# A nanobody against an anti-sigma factor antagonist

The target is an anti-sigma factor antagonist from Bacteroidota: MINTEKRGRIEIVSLTESKLNALTAETFREEVTLLFSENNSRVIINLTGVDYIDSTGFGALLSLLRVAKNNYGMLKLCSPEEPVKKIFSTLHLDSIFEIYSNLDECLKSFS

The starting nanobody, numbered sequentially along its chain: QVQLQESGGGLEQAGDSLRLSCAASGLTSDDDTMGWFRQAPGKEREFVAYIVSFVDLTYYTNSVKGRFTISRDNAKNTVYLQMNSLKPEDTAVYYCARLEEISLSTDEEDYDYWGQGTQVTVSS

All structures and binding changes here are computed predictions of each variant's interface, not measurements.

## 1. F54I/Y59M/I102Q

In the starting binder, our first template, CDR2 residues Phe54 and Tyr59 touch the target: the former at Leu65 and Arg66, the latter at Leu91. Ile102 in CDR3 meets the target's Leu62. Computed binding goes down sharply, and no reliable pose emerges. Trading an aromatic ring for a smaller group and putting a polar amide beside leucine may both be costly.

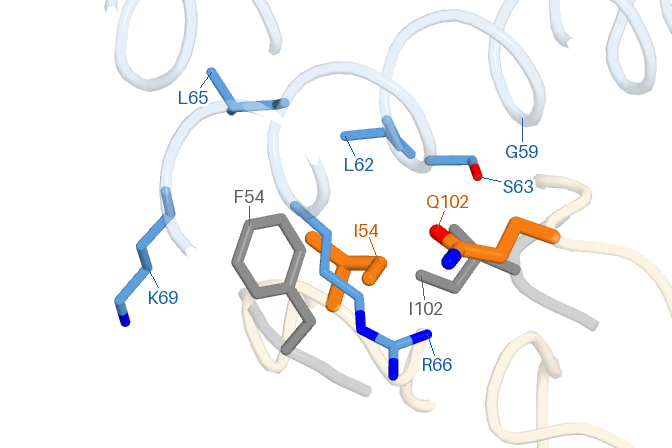
Swaps I102Q and F54I near target Leu62, Leu65 and Arg66, with old side chains gray, new ones orange and target residues blue. Each close-up shows one of several predicted models, with close polar atoms joined by dashes; only those that persist from model to model count as bonds in the text.

## 2. T33E/L57Y/S103K

Thr33 in CDR1 has no lasting target contact, Leu57 rests against the target's His92 and Leu93, and Ser103 grazes its Ser55 and Gly59. The mutant is predicted to strengthen binding and becomes the template. Tyr57 hydrogen-bonds to the backbone of target Leu91 and lies against Leu93 and Ile96, although Tyr59 loses Leu91. Glu33 and Lys103 add little contact, so the tyrosine, pairing a hydrophobic ring with a hydroxyl, is the likeliest contributor.

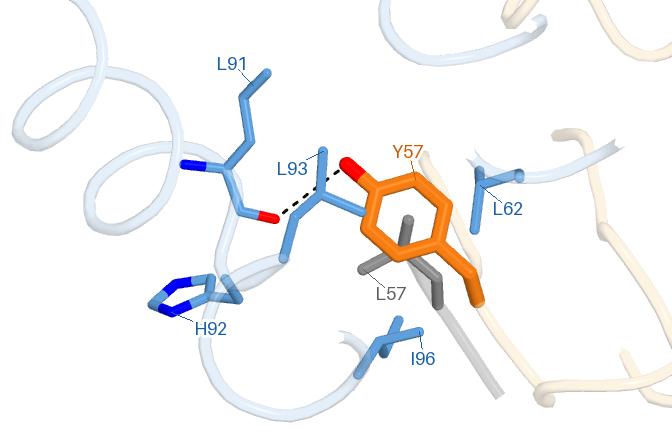
L57Y beside target Leu91, His92, Leu93 and Ile96.

## 3. D30G/D31Q/F54Y

The target's Arg66 has a backbone hydrogen bond with Asp30 and a faint contact with Asp31, while Phe54 covers target Leu62, Leu65 and Arg66. These swaps are predicted to diminish binding greatly. Gly30 keeps the backbone bond and Gln31 bonds to target Ser63, but Tyr54 retains only Arg66. Losing hydrophobic cover, along with negative charge near the arginine, may explain the fall.

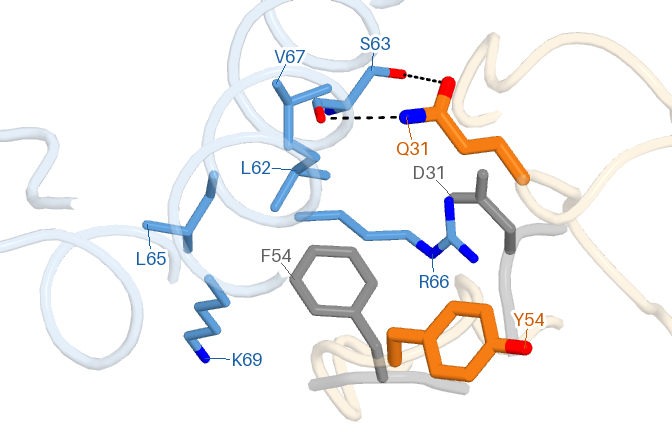
F54Y and D31Q near target Leu62, Ser63, Leu65 and Arg66.

## 4. D56G/Y57L

Asp56 makes no steady contact, whereas Tyr57 holds the target's Leu91 backbone, Leu93 and Ile96. Computed binding goes down. Gly56 also stays clear, and Leu57 only brushes the target's leucines. Leucine cannot supply the hydroxyl's hydrogen bond, a plausible cause.

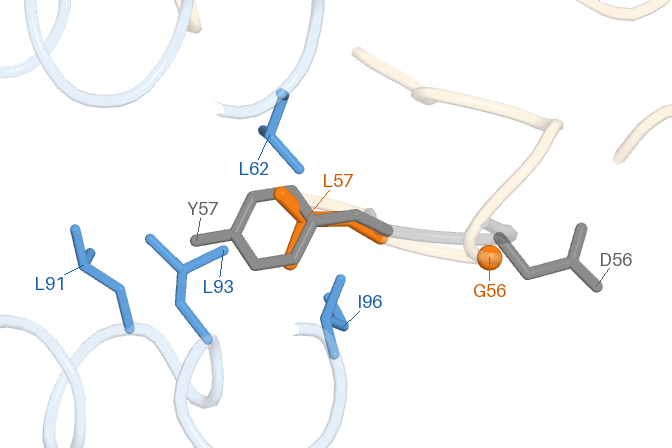
Y57L and D56G with target Leu62, Leu91, Leu93 and Ile96.

## 5. V55F/I102P

Val55 touches only the target's Ile96, and Ile102 sits against its Gly59 and Leu62. This pair is predicted to boost binding and is carried forward. Phe55 spreads across target Leu62, Leu65, Arg66, Lys69 and Ile96, while Pro102 makes only light contact. The ring probably fills space that valine leaves open, meeting both hydrophobic residues and the carbon stems of the basic ones.

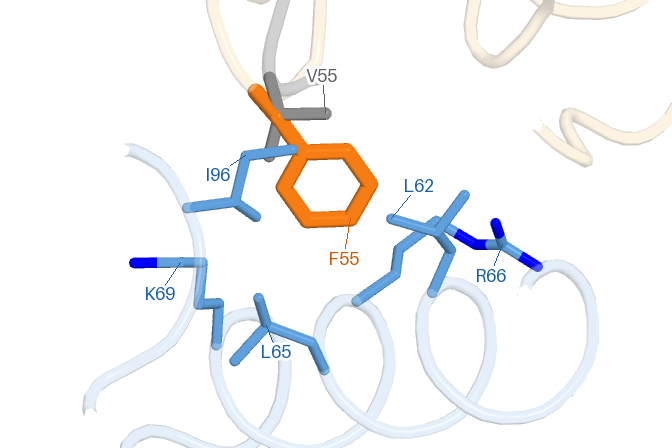
V55F among target Leu62, Leu65, Arg66, Lys69 and Ile96.

## 6. F54L/P102M

Phe54 now leans on the target's Arg66 and Lys69, and Pro102 skims its Gly59 and Leu62. Computed binding drops steeply, leaving no trustworthy pose. Either the lost ring or the loss of proline's restraint on CDR3 could be responsible.

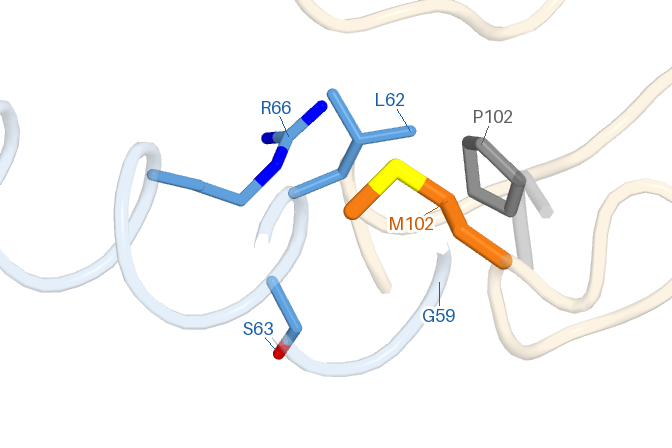
P102M near target Gly59, Leu62, Ser63 and Arg66.

## 7. D31Y/F55M/Y57L

Asp31 forms a salt bridge with the target's Arg66, Phe55 spans the patch from Leu62 to Lys69 plus Ile96, and Tyr57 bonds to the Leu91 backbone. The mutant is predicted to weaken binding. Tyr31 bonds to the backbone of target Ser63, and Asp30 takes over the salt bridge. However, Met55 keeps only Leu62 and Ile96, and Leu57 only His92, suggesting that these aliphatic chains cover the surface less well than the rings.

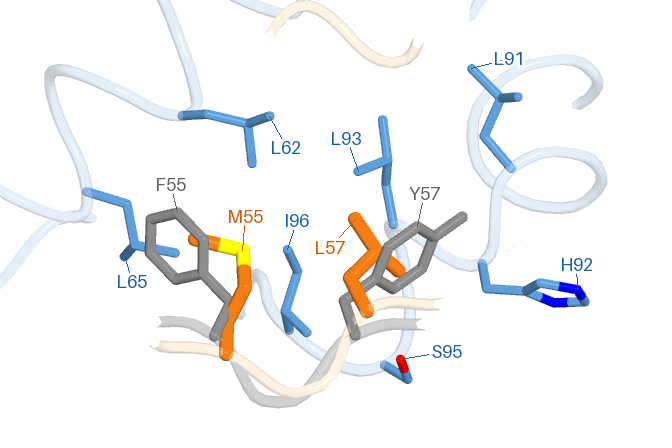
F55M and Y57L near target Leu62, Leu65, His92 and Ile96.

## 8. D56G/L99A/E101Y

Asp56 in CDR2 and Leu99 and Glu101 in CDR3 all lack steady target contacts. Computed binding goes up, and this mutant becomes the template. Tyr101 lies against the target's Arg29, as aromatic rings often do with arginine. Asp30 gains a salt bridge to target Arg66, and Asp31 a hydrogen bond to Ser63. Gly56 and Ala99 touch nothing consistently but might help by reshaping their loops.

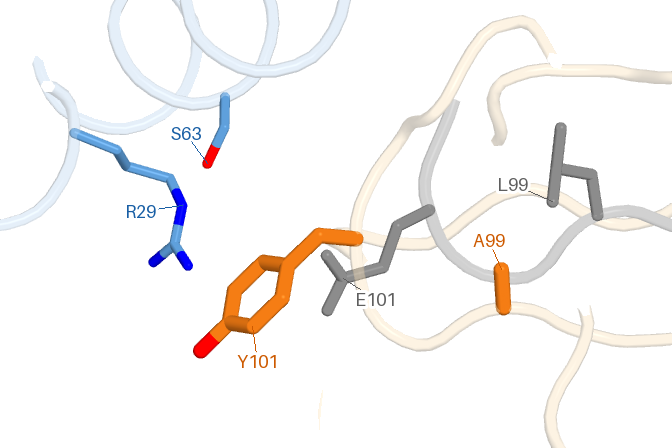
E101Y and L99A with target Arg29 and Ser63.

## 9. F55V/Y57I

Phe55 covers the target's Leu62, Leu65, Arg66, Lys69 and Ile96, while Tyr57 engages Leu91, Leu93 and Ile96. Replacing both is predicted to weaken binding severely. Val55 reaches only Leu62 and Ile96, Ile57 hardly makes contact, and Asp31 loses its salt bridge. Hydrophobicity alone seems insufficient without the rings' reach.

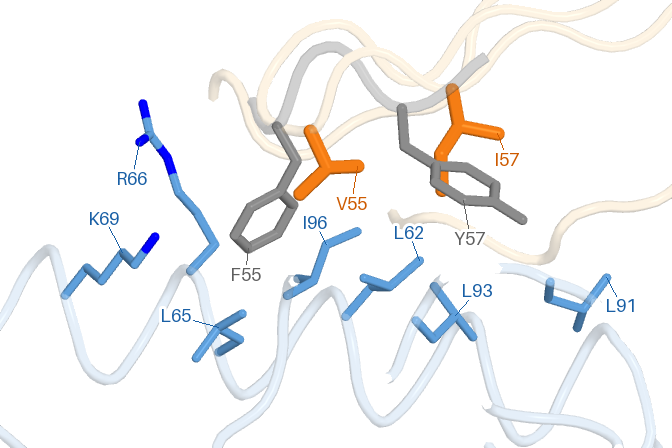
F55V and Y57I facing target Leu62, Leu65, Leu91, Leu93 and Ile96.

## 10. F54W/Y101I

Both old rings lie against basic target residues, Phe54 at Arg66 and Lys69 and Tyr101 at Arg29. Computed binding goes down a long way, and the binder cannot be placed reliably. Tryptophan may fit poorly, or isoleucine may lack the flat face that suits arginine.

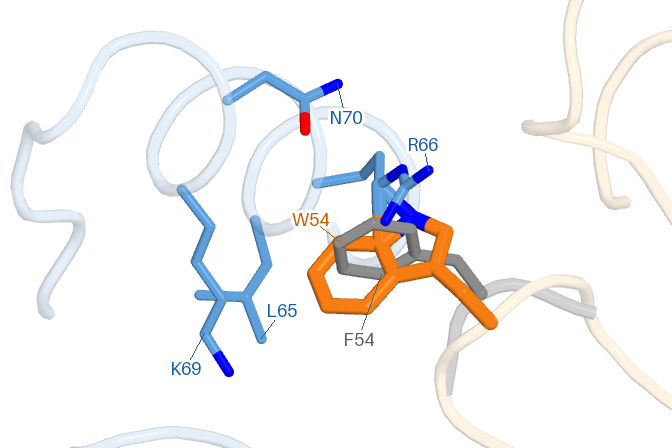
F54W near target Leu65, Arg66, Lys69 and Asn70.

## 11. Y57W/Y101Q

Tyr57 bonds to the target's Leu91 backbone, and Tyr101 rests on its Arg29. The swaps are predicted to diminish binding drastically. With no dependable pose, we can only suspect that tryptophan misses tyrosine's bonding geometry or that glutamine offers too little surface.

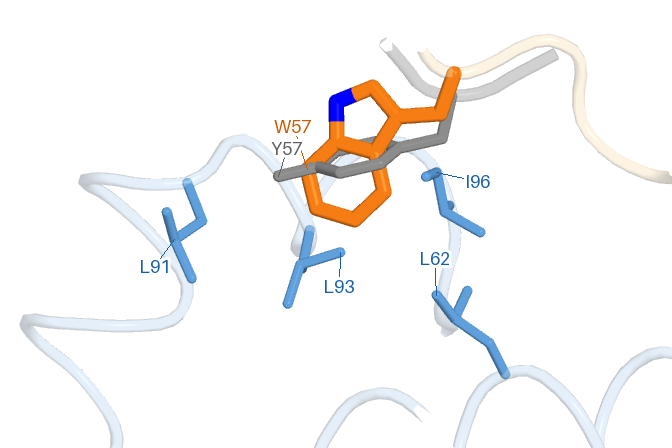
Y57W with target Leu62, Leu91, Leu93 and Ile96.

## 12. D31E/F54M/Y57N

Asp31 links the target's Ser63 and Arg66, Phe54 meets Arg66 and Lys69, and Tyr57 sits at Leu91, Leu93 and Ile96. Computed binding falls heavily. The binder adopts a different pose: Glu31 grazes target His92, Met54 touches Leu91, and Asn57 bonds to the Gly59 backbone. Altering these anchors together apparently dislodges the original arrangement.

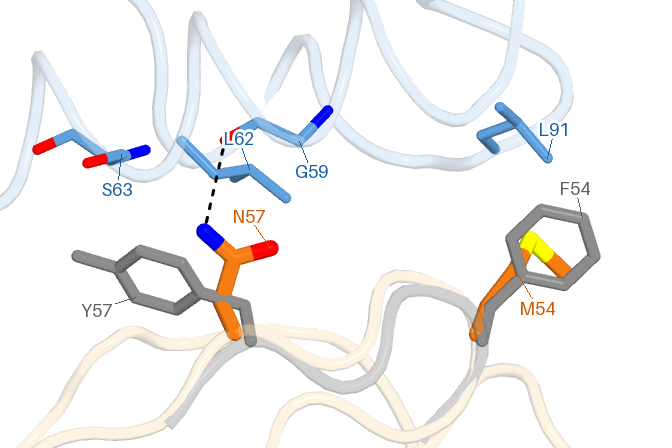
Y57N and F54M near target Gly59, Leu62 and Leu91, with the old binder laid onto the new pose.

## 13. D31W/F55Y/Y57I

Asp31 pairs with the target's Arg66, Phe55 occupies the patch around Leu62 and Leu65, and Tyr57 bonds to Leu91. This combination is predicted to weaken binding greatly and yields no credible pose. It removes a charge and a bonding hydroxyl while adding a hydroxyl at a largely hydrophobic site, and any of these could matter.

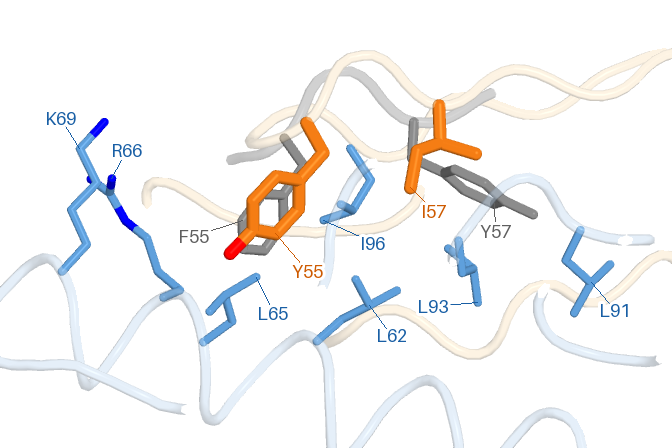
F55Y and Y57I near target Leu62, Leu65, Leu91 and Ile96.

## 14. D30E/Y57D/Y101F

Asp30 salt-bridges to the target's Arg66, Tyr57 lies along Leu91, Leu93 and Ile96, and Tyr101 meets Arg29. Computed binding goes down sharply. Phe101 keeps Arg29, but Glu30 trades the salt bridge for a hydrogen bond to target Asn70, and Asp57 makes only glancing contact. A short, charged side chain is probably ill suited to that hydrophobic patch.

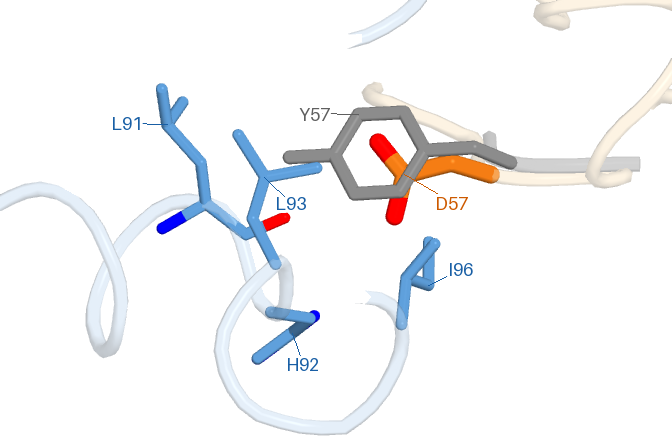
Y57D beside target Leu91, His92, Leu93 and Ile96.

## 15. D31E/Y57M/L104M

Asp31 engages the target's Ser63 and Arg66, Tyr57 its Leu91 backbone, and Leu104 in CDR3 its Ser55 and Leu62. The mutant is predicted to diminish binding. Glu31 keeps the salt bridge but loses Ser63, and Met57 keeps hydrophobic contact but loses the Leu91 bond. Met104 extends to target Phe58 and Gly59 and gains a backbone bond to Ser55, which apparently does not compensate.

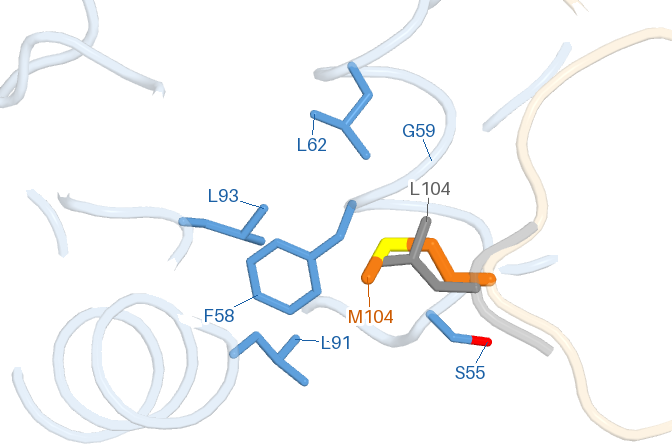
L104M among target Ser55, Phe58, Gly59 and Leu62.

## 16. F54R/L104D

Phe54 borders the target's Arg66 and Lys69, and Leu104 touches its Ser55 and Leu62. Computed binding plunges, and the pose becomes uncertain. Arg54 would face like charges and Asp104 a leucine, both likely to be unfavorable.

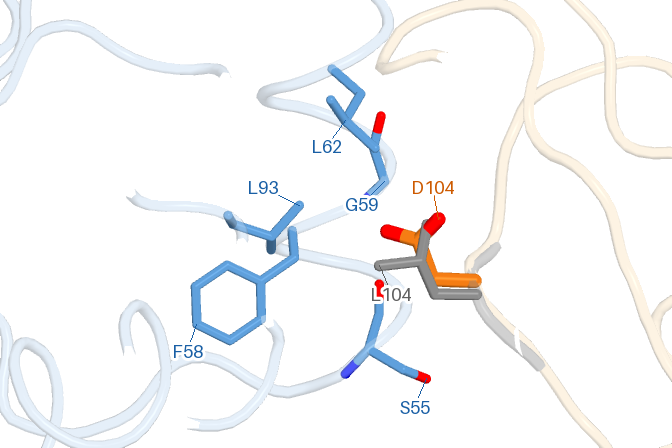
L104D near target Ser55, Phe58 and Leu62, with the mutant laid onto the template's pose.

## 17. D31P/F54V/F55W

All three old residues contact the target's Arg66, with Asp31 also reaching Ser63 and Phe55 the neighboring hydrophobic patch. The swaps are predicted to weaken binding severely, and no convincing pose results. Proline removes a charge, valine removes a ring and tryptophan may crowd the site, but their effects cannot be separated.

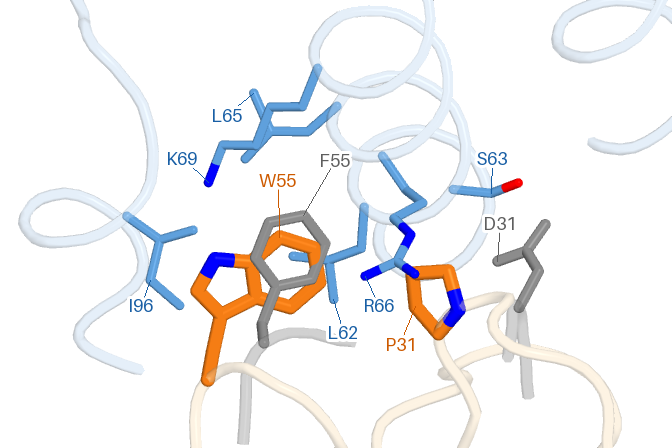
F55W and D31P near target Leu62, Ser63, Leu65 and Arg66.

## 18. F54W/Y101W

Phe54 sits against the target's Arg66 and Lys69, and Tyr101 against its Arg29. Computed binding goes down. Yet Trp54 adds target Leu65, and Trp101 adds Ala25, Glu26, Thr56, Gly59 and Ala60. Asp31 loses its salt bridge and Phe55 loses Arg66 and Lys69, so the larger rings may displace more valuable contacts. The milder decline than with F54W/Y101I suggests that position 101 prefers a ring to isoleucine.

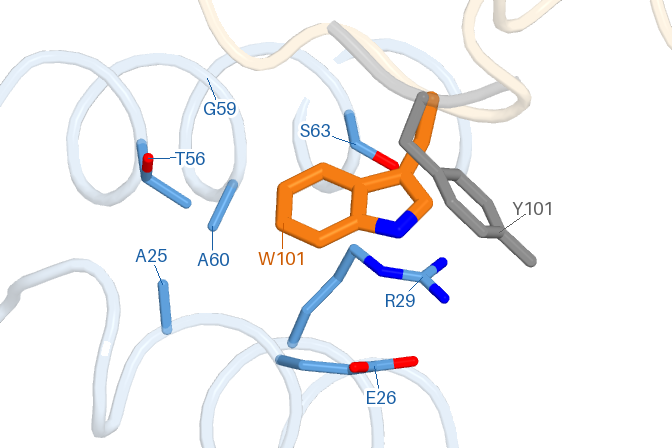
Y101W near target Ala25, Glu26, Arg29, Thr56, Gly59 and Ala60.

## 19. F55V/Y101E/K103S

Phe55 fills the patch around the target's Leu62 and Leu65, Tyr101 meets Arg29, and Lys103 has a backbone hydrogen bond with Ser55. Restoring the starting residues is predicted to diminish binding greatly. Val55 keeps only target Ile96, Glu101 makes no lasting contact, Ser103 just skims Ser55, and Asp31 loses its bonds to Ser63 and Arg66. The rings may therefore also help position their neighbors.

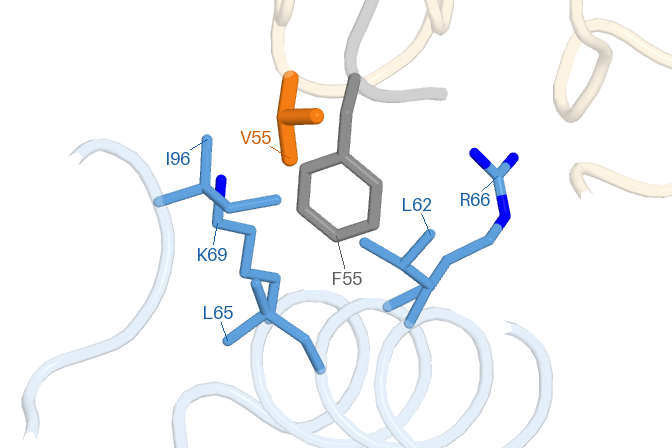
F55V with target Leu62, Leu65, Arg66, Lys69 and Ile96.

## The resulting design

Mutant 8 is the best overall, with a confidently modelled interface and predicted binding far stronger than at the start. It carries T33E/V55F/D56G/L57Y/L99A/E101Y/I102P/S103K.

Its sequence: QVQLQESGGGLEQAGDSLRLSCAASGLTSDDDEMGWFRQAPGKEREFVAYIVSFFGYTYYTNSVKGRFTISRDNAKNTVYLQMNSLKPEDTAVYYCARAEYPKLSTDEEDYDYWGQGTQVTVSS

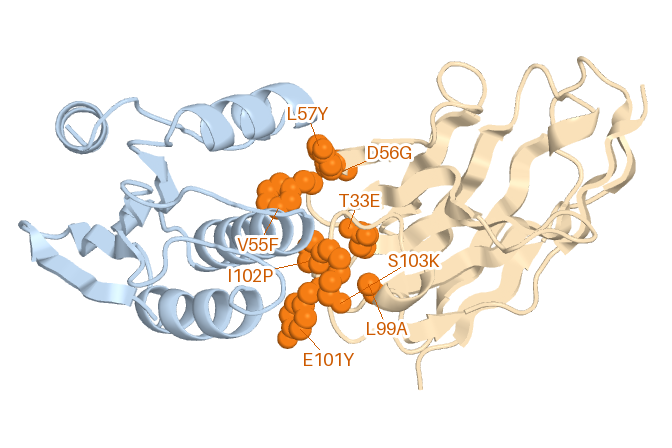
The final complex, with the target pale blue, the binder pale orange and side chains that differ from the start as orange spheres.

## What this target wants

The predictions favor an aromatic CDR2 against the target's largely helical face. Phe55 covers the patch formed by target Leu62, Leu65 and Ile96, Phe54 lies along Arg66 and Lys69, and Tyr57 combines hydrophobic contact with a hydrogen bond to the Leu91 backbone.

Around this core, they favor aspartates at binder positions 30 and 31 for the target's Arg66, with Asp31 also bonding to Ser63. In CDR3, they favor tyrosine at 101 against target Arg29, proline at 102 over Gly59, and a hydrophobic residue at 104 against Leu62.

The predictions argue against aliphatic or charged replacements for the CDR2 rings, against enlarging them to tryptophan, and against added contact that disturbs the Arg66 salt bridges. Every mutant changes several residues at once, so each preference is an inference from the overall pattern.